The target is a YcfA family protein: MPKLPAIEGDEFVKFLQKIGFEIIRTKGSHVRLKSKDGKYTTVPVHKNKILPKGLLRKIIREDLQIELNEFLRLYSDFKKGKK

The starting antibody Fv (heavy chain H:, light chain L:, each numbered sequentially): VH: QVQLVQSGAEVKKPGSSVKVSCKASGGTIGKSPISWVRQAPGQGLEWMGWIDLLRGKINYAQKFQGRVIITADESSNTAYMELNSLKSEDTAVYYCAKSYTSIILLSGSPYRFWIGIWGQGTMVTVSS VL: DIVLTQTPLSLPVSLGDQASISCRSSQSLLNSDGDNNLHWYLQKPGQSPKLLIYKGKYRASGVPDRFSGSGSGTDFTLKISRVEAEDLGVYFCSQVSSSGLITFGAGTKLELK

Predicted complex (target, then binder):
Amino acid sequence: MPKLPAIEGDEFVKFLQKIGFEIIRTKGSHVRLKSKDGKYTTVPVHKNKILPKGLLRKIIREDLQIELNEFLRLYSDFKKGKK
Amino acid sequence: QVQLVQSGAEVKKPGSSVKVSCKASGGTIGKSPISWVRQAPGQGLEWMGWIDLLRGKINYAQKFQGRVIITADESSNTAYMELNSLKSEDTAVYYCAKSYTSIILLSGSPYRFWIGIWGQGTMVTVSS
Amino acid sequence: DIVLTQTPLSLPVSLGDQASISCRSSQSLLNSDGDNNLHWYLQKPGQSPKLLIYKGKYRASGVPDRFSGSGSGTDFTLKISRVEAEDLGVYFCSQVSSSGLITFGAGTKLELK
Repeated sequence: MPKLPAIEGDEFVKFLQKIGFEIIRTKGSHVRLKSKDGKYTTVPVHKNKILPKGLLRKIIREDLQIELNEFLRLYSDFKKGKK
Repeated sequence: QVQLVQSGAEVKKPGSSVKVSCKASGGTIGKSPISWVRQAPGQGLEWMGWIDLLRGKINYAQKFQGRVIITADESSNTAYMELNSLKSEDTAVYYCAKSYTSIILLSGSPYRFWIGIWGQGTMVTVSS
Repeated sequence: DIVLTQTPLSLPVSLGDQASISCRSSQSLLNSDGDNNLHWYLQKPGQSPKLLIYKGKYRASGVPDRFSGSGSGTDFTLKISRVEAEDLGVYFCSQVSSSGLITFGAGTKLELK
């Protein structure tokens, strides 16, 4: 079972922007993003808080619709590229 | 963890129609293309078409154009494939399958997905 | 239509052998972003197909590292470094065209000698 990395909400938002999501609304701590092909996701951003792993898995599976190893590869590239 | 569960086996007469259902659990059918693929006994895989509810598009293989109807109902999280005017050569296992998409969604361009998750298959036997 | 030609159609092996399966495409499958639209599936006896390799070279989650994919453009290879009993079955390559049409190779049956 591949392990998901620990990711803060604000860092995950930056990752999503790098791969083509656009912030369309911020309501409180929740950031809502949309891709050009019409996918939506919502990311809670709290100071110094790691996203719950269950939520991260759900976003990858349900909102992004990408294979888990594909996510891990792209996130690793994002971390190396410093955004 | 996404699962696709298909309706049960069917025995049909030539000239009739069959409608196979494909219900998703652990995931939503409306966020990536759902394909239908069949396999006649002892044969390879034959793509029939897909539905992409996100883009509002349906694409059929030429061989099945005019005989196949692919639909989906997001409220029940279920996709359907209907094949009309059945012939004995339509005897096959029919699979539904859900795609993963390429992360480079920014292109807005062409079909950058691949079949990821397959249903268990539905045997349809067409005999007189 | 894009035609995928697999060789061999049947590959008899002993457990522990290295196996190599080829898929050749009638048209280039290389995208402008550098990825190939070529994917590999395994159908074990009595089961649905399952994804092994996507984009020519990336292993799907849960696929052992004895499976590897290589190639680009029109020529692709799937290798199994040490065949195990659970690897027996029919291997299919597949592509999605720029117009959204999906085709499969005819399959390669990996079976015991």

All structures and binding effects here are computed estimates, untested by experiment.

## Design 1

H:Leu54Lys/H:Arg112Asn is predicted to be a better binder than the starting Fv. The start has no reliable placement on the target, whereas H:Lys54 now hydrogen-bonds to the backbone of target Gly38. H:Asn112 makes no consistent contact, but neither substitution is tested alone, so credit cannot be assigned. This becomes the working design.

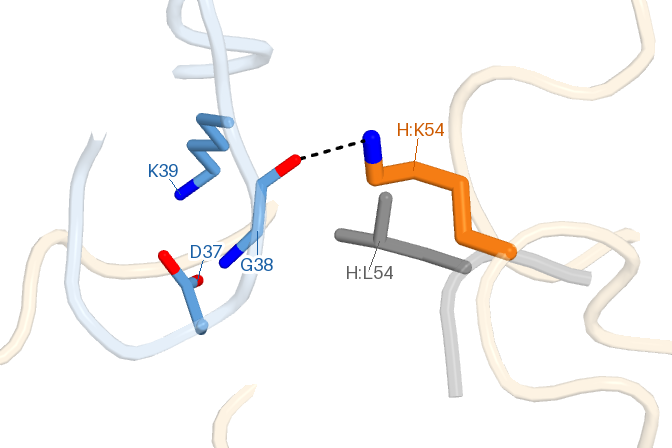
H:Leu54Lys, with the old side chain gray, the new one orange, and target Asp37, Gly38 and Lys39 blue. These views use one predicted model apiece and draw its polar contacts as dashes; only those that persist from model to model count as bonds in the text.

## Design 2

If you make H:Thr28Met/H:Leu105Ser in the working design, predicted binding goes down. H:Thr28 hydrogen-bonds to target Glu62 through its backbone and hydroxyl, while methionine keeps only the backbone bond. Neither residue at H:105 steadily touches the target here, making the missing hydroxyl a plausible cause. The pair is dropped.

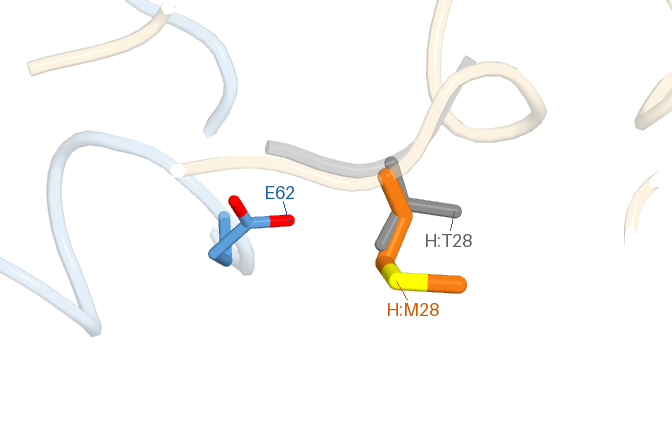
H:Thr28Met beside target Glu62.

## Design 3

With H:Thr28Ser/H:Ile104Phe/H:Trp114Tyr, the binder is predicted to far outperform the working design. Serine preserves the hydroxyl and the bonds to target Glu62. H:Phe104 only grazes target Ile19, as isoleucine did, and H:Tyr114 brushes target Glu67 where tryptophan had no steady partner. H:Ile103 shifts from target Leu64 to Leu74. These modest changes don't explain so large a gain, but all three substitutions carry forward.

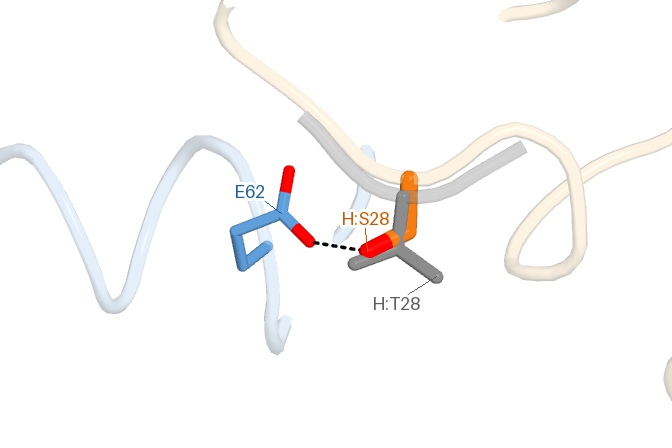
H:Thr28Ser beside target Glu62.

## Design 4

Against the working design, H:Gly26Asp/L:Lys55Arg/L:Tyr58Gly is predicted to give a much poorer binder. H:Asp26 trades a backbone hydrogen bond to target Arg61 for a salt bridge, but puts negative charge near target Glu62, which loses its bonds to H:Ser28. L:Arg55 keeps the salt bridge to target Glu70, while L:Gly58 gives up tyrosine's packing and hydrogen bond with target Arg73. Repulsion and the missing ring could both contribute. Nothing is kept.

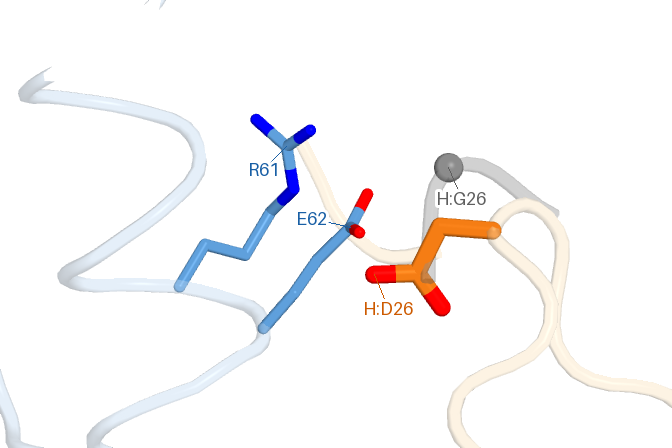
H:Gly26Asp with target Arg61 and Glu62.

## Design 5

Compared with the working design, H:Tyr100Met/H:Phe104Arg shows a loss of predicted affinity. H:Tyr100 rests against target Ile66 and Glu67, which methionine only skims, suggesting the broad ring fits better. H:Arg104 loses the light touch on hydrophobic target Ile19, and light-chain hydrogen bonds to target Asn69 and Arg73 also disappear. The working design stands.

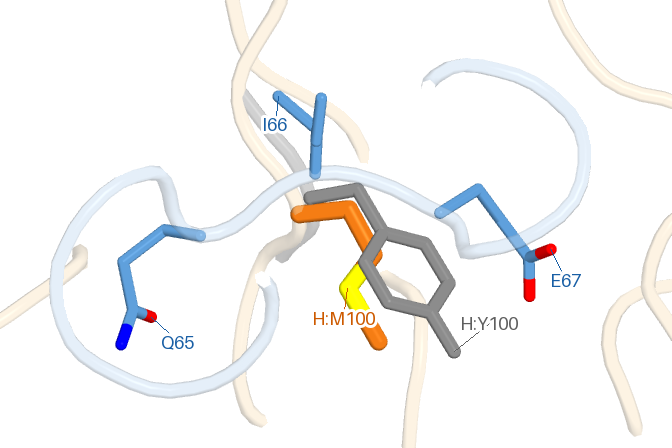
H:Tyr100Met with target Gln65, Ile66 and Glu67.

## Design 6

H:Lys98Arg/H:Thr101Ala is expected to perform worse than the working design. H:Arg98 exchanges a hydrogen bond to target Gln65 for a salt bridge with Glu62. H:Ala101 keeps the backbone pairing with target Gln65 but loses threonine's bonds to Lys39 and the Leu64 and Gln65 backbone. The salt bridge apparently cannot compensate for that polar network, and neither substitution stays.

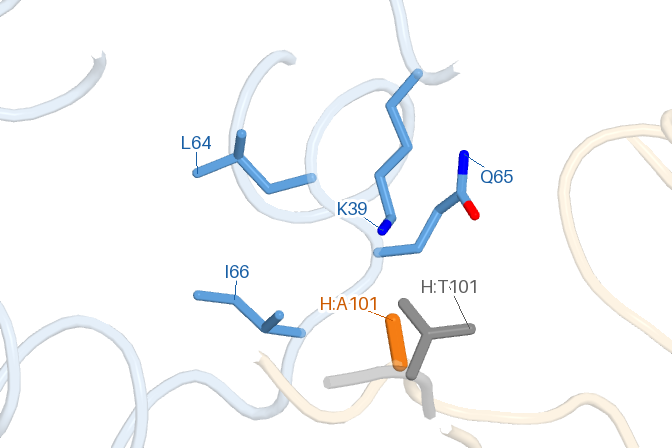
H:Thr101Ala with target Lys39, Leu64, Gln65 and Ile66.

## Design 7

H:Tyr100Asp/H:Phe104Ser is predicted to be a far worse binder than the working design. It has no reliable bound position, so new contacts cannot be read. Plausibly, removing both rings costs nonpolar surface while aspartate repels target Glu67. It is discarded.

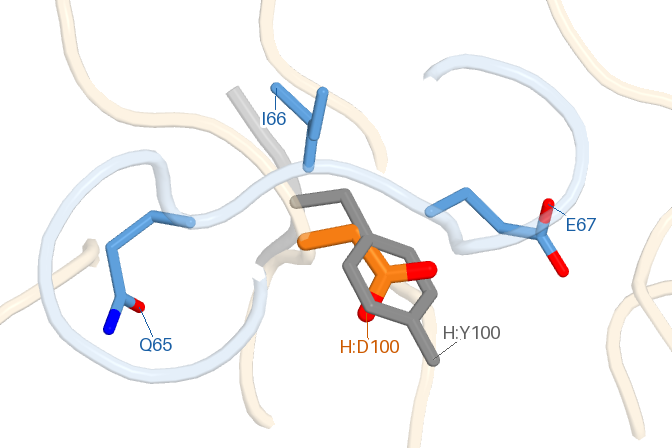
H:Tyr100Asp laid onto the earlier design's pose, with target Gln65, Ile66 and Glu67.

## Design 8

Make H:Lys31Ser/H:Lys54Asn in the working design and computed binding drops. H:Ser31 still packs against target Gln65 and adds a backbone hydrogen bond to it, but H:Ser32 and H:Lys98 lose their bonds to that residue. H:Asn54 lets go of target Gly38 without finding another partner. Either loss could matter, and the pair is dropped.

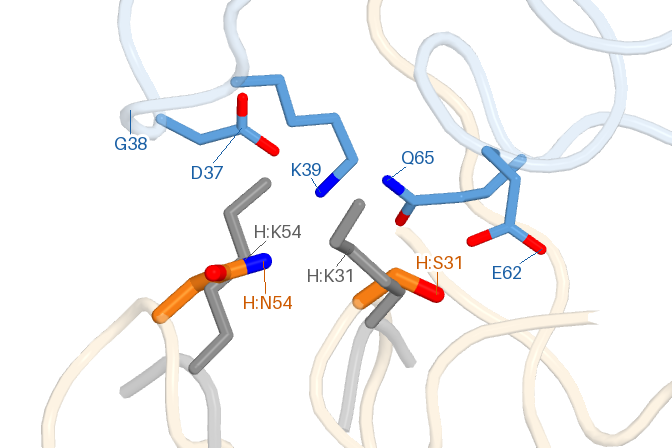
H:Lys31Ser/H:Lys54Asn with target Gly38, Lys39, Glu62 and Gln65.

## Design 9

With H:Gly27Tyr/H:Ser102Tyr, the binder is predicted to underperform the working design. Neither ring finds real packing: H:Tyr27 only brushes target Glu62 and Gln65, and H:Tyr102 simply keeps serine's backbone bond to target Lys39. Meanwhile H:Ser28 loses its side-chain bond to target Glu62, and H:Lys54 its packing against Gly38. The bulk may disturb existing contacts, and neither tyrosine is kept.

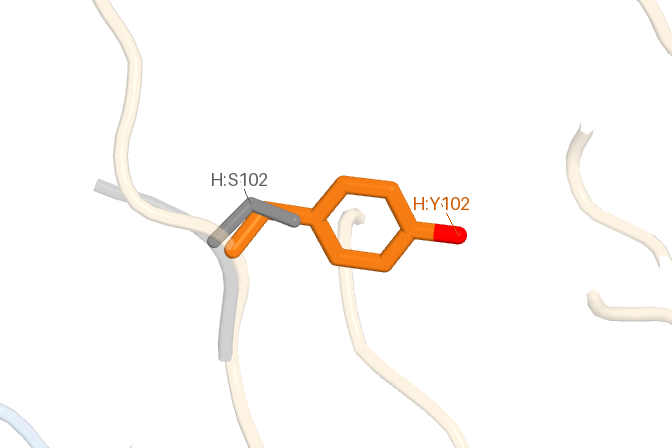
H:Ser102Tyr, with no target residue near enough to draw.

## Design 10

Against the working design, H:Lys54Leu/L:Val96Ile is predicted to give a better binder. The restored H:Leu54 gives up the bond to target Gly38 and lies against Lys39, whose aliphatic stem offers nonpolar surface. H:Thr101 also gains packing there, and H:Phe104 settles against target Phe21 and Lys39. L:96 has no steady target contact before or after, so any effect from it is presumably indirect. Both substitutions carry forward, suggesting that the lysine from design 1 is dispensable here.

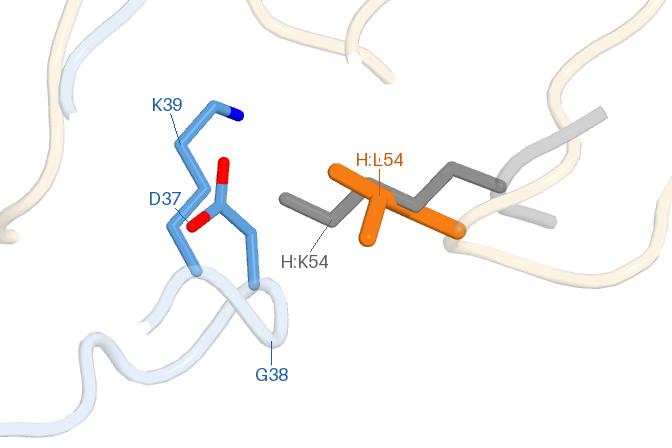
H:Lys54Leu with target Asp37, Gly38 and Lys39.

## Design 11

Relative to the new working design, H:Leu105Gln/H:Tyr114Trp/L:Tyr54Asn shows a large loss of predicted affinity. H:Leu105 by now covers target Ile19 and Gly20, whereas polar glutamine moves to Asp37, and H:Phe104 loses much of its packing. L:Asn54 merely grazes target Glu70, which tyrosine both covered and hydrogen-bonded. H:Trp114 gains packing there, apparently too little to compensate. None is retained.

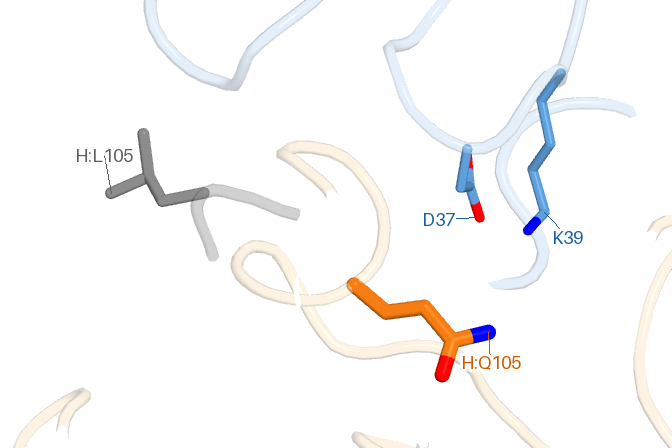
H:Leu105Gln with target Asp37 and Lys39, the old binder laid onto the new pose.

## Design 12

H:Ser28Gln/H:Tyr100Arg/H:Leu105His is expected to perform far worse than the working design. H:Arg100 stays against target Ile66 and forms a salt bridge with Glu67. However, H:Gln28 lacks the side-chain bond to target Glu62, H:His105 leaves target Ile19 and Gly20, and L:Ser61 loses its bonds to target Asn69. These losses seem to outweigh the charge pair, and the set is dropped.

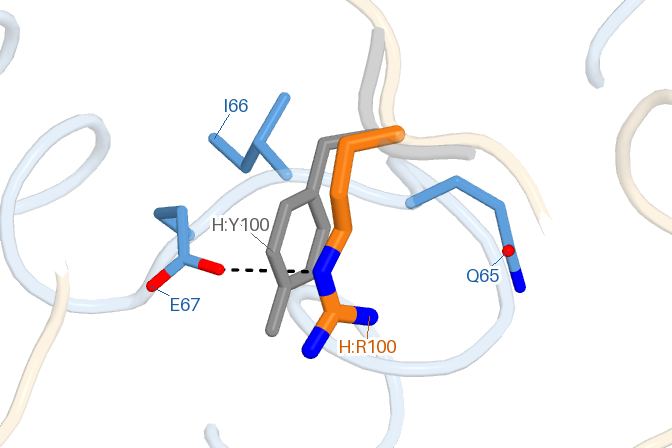
H:Tyr100Arg with target Gln65, Ile66 and Glu67.

## Design 13

H:Gly26Glu/H:Lys31Tyr is predicted to be a much weaker binder than the working design. H:Glu26 forms a salt bridge with target Arg61, and H:Tyr31 leaves target Gln65 for Lys39, Asp63 and the Tyr40 backbone. As in design 4, an acid at H:26 coincides with H:Ser28 detaching from target Glu62, so the new contacts may come at the price of a shifted loop. Neither substitution stays.

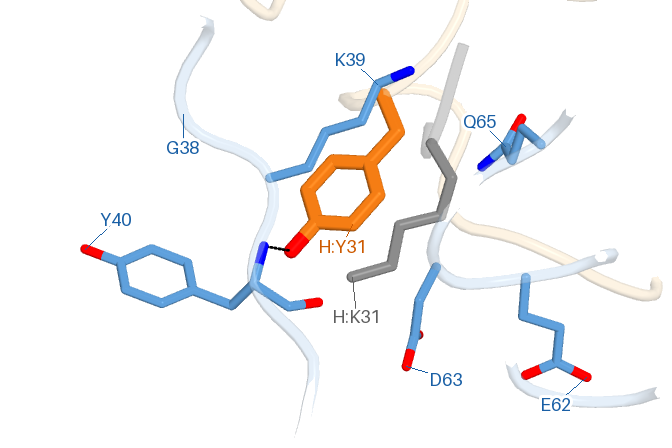
H:Lys31Tyr with target Lys39, Tyr40, Asp63 and Gln65.

## Design 14

If you put H:Ser102Arg/L:Ser61Leu into the working design, predicted binding falls sharply. L:Leu61 reaches target Pro2 and keeps the backbone bond to Glu67, but cannot reproduce serine's hydroxyl bonds to Glu67 and Asn69. H:Arg102 finds no steady partner where serine brushed target Glu70, and H:Phe104 comes off target Phe21, Lys39 and Leu64. Polar and nonpolar losses may both count. The pair is discarded.

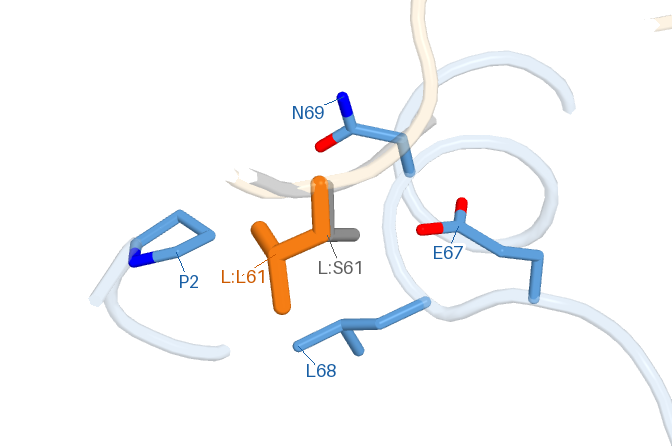
L:Ser61Leu with target Pro2, Glu67, Leu68 and Asn69.

## Design 15

With H:Leu105Met/H:Tyr114His/L:Lys55His, the binder is predicted to fall well short of the working design. H:Met105, though hydrophobic, leaves target Ile19 and Gly20, and H:Phe104 again loses packing. Neither histidine holds a contact, so the L:55 salt bridge to target Glu70 is gone too. Either loss could explain the result, and nothing carries forward.

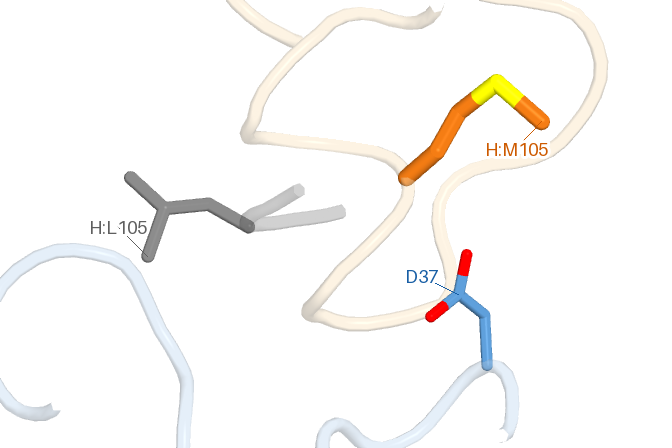
H:Leu105Met with target Asp37, the old binder laid onto the new pose.

## What the predictions favor

The best overall is design 10: VH: QVQLVQSGAEVKKPGSSVKVSCKASGGSIGKSPISWVRQAPGQGLEWMGWIDLLRGKINYAQKFQGRVIITADESSNTAYMELNSLKSEDTAVYYCAKSYTSIFLLSGSPYNFYIGIWGQGTMVTVSS VL: DIVLTQTPLSLPVSLGDQASISCRSSQSLLNSDGDNNLHWYLQKPGQSPKLLIYKGKYRASGVPDRFSGSGSGTDFTLKISRVEAEDLGVYFCSQISSSGLITFGAGTKLELK

It carries H:Thr28Ser/H:Ile104Phe/H:Arg112Asn/H:Trp114Tyr/L:Val96Ile, has a confidently modeled interface, and is predicted to bind far better than the start.

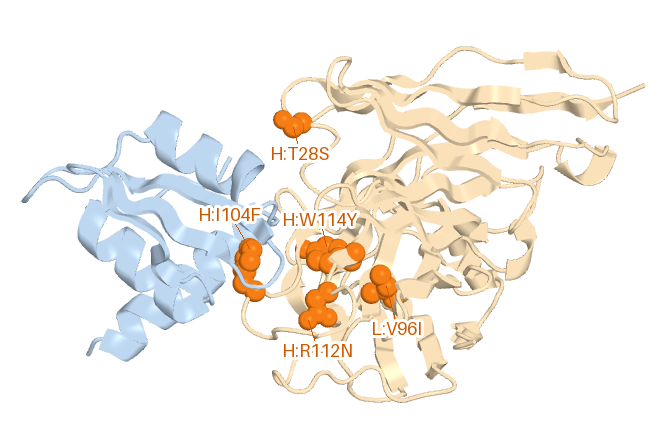
The final complex, target pale blue and binder pale orange, with side chains that differ from the start as orange spheres.

Because substitutions always came in groups, preferences at single positions are inferences. The predictions favor nonpolar packing from CDR-H3: an aromatic at H:104 against target Ile19, Phe21, Lys39, Leu64 and Ile66, leucine at H:105 over target Ile19 and Gly20, and tyrosine at H:100 against target Ile66 and Glu67. From CDR-H2, H:Leu54 adds packing against target Lys39.

Around that patch, they favor small hydroxyl side chains: H:Ser28 for target Glu62, H:Thr101 for target Lys39 and the Leu64 and Gln65 backbone, and L:Ser61 for target Glu67 and Asn69. H:Ser32 and H:Lys98 hold target Gln65, L:Tyr54 and L:Lys55 engage target Glu70, and L:Asp35 and L:Tyr58 engage target Arg73.

They disfavor acids at H:26, bulk at H:27 and H:102, polar replacements in the nonpolar patch, and removing those hydroxyls. Every design that gains a new salt bridge also loses existing hydrogen bonds, and each is predicted to bind less well.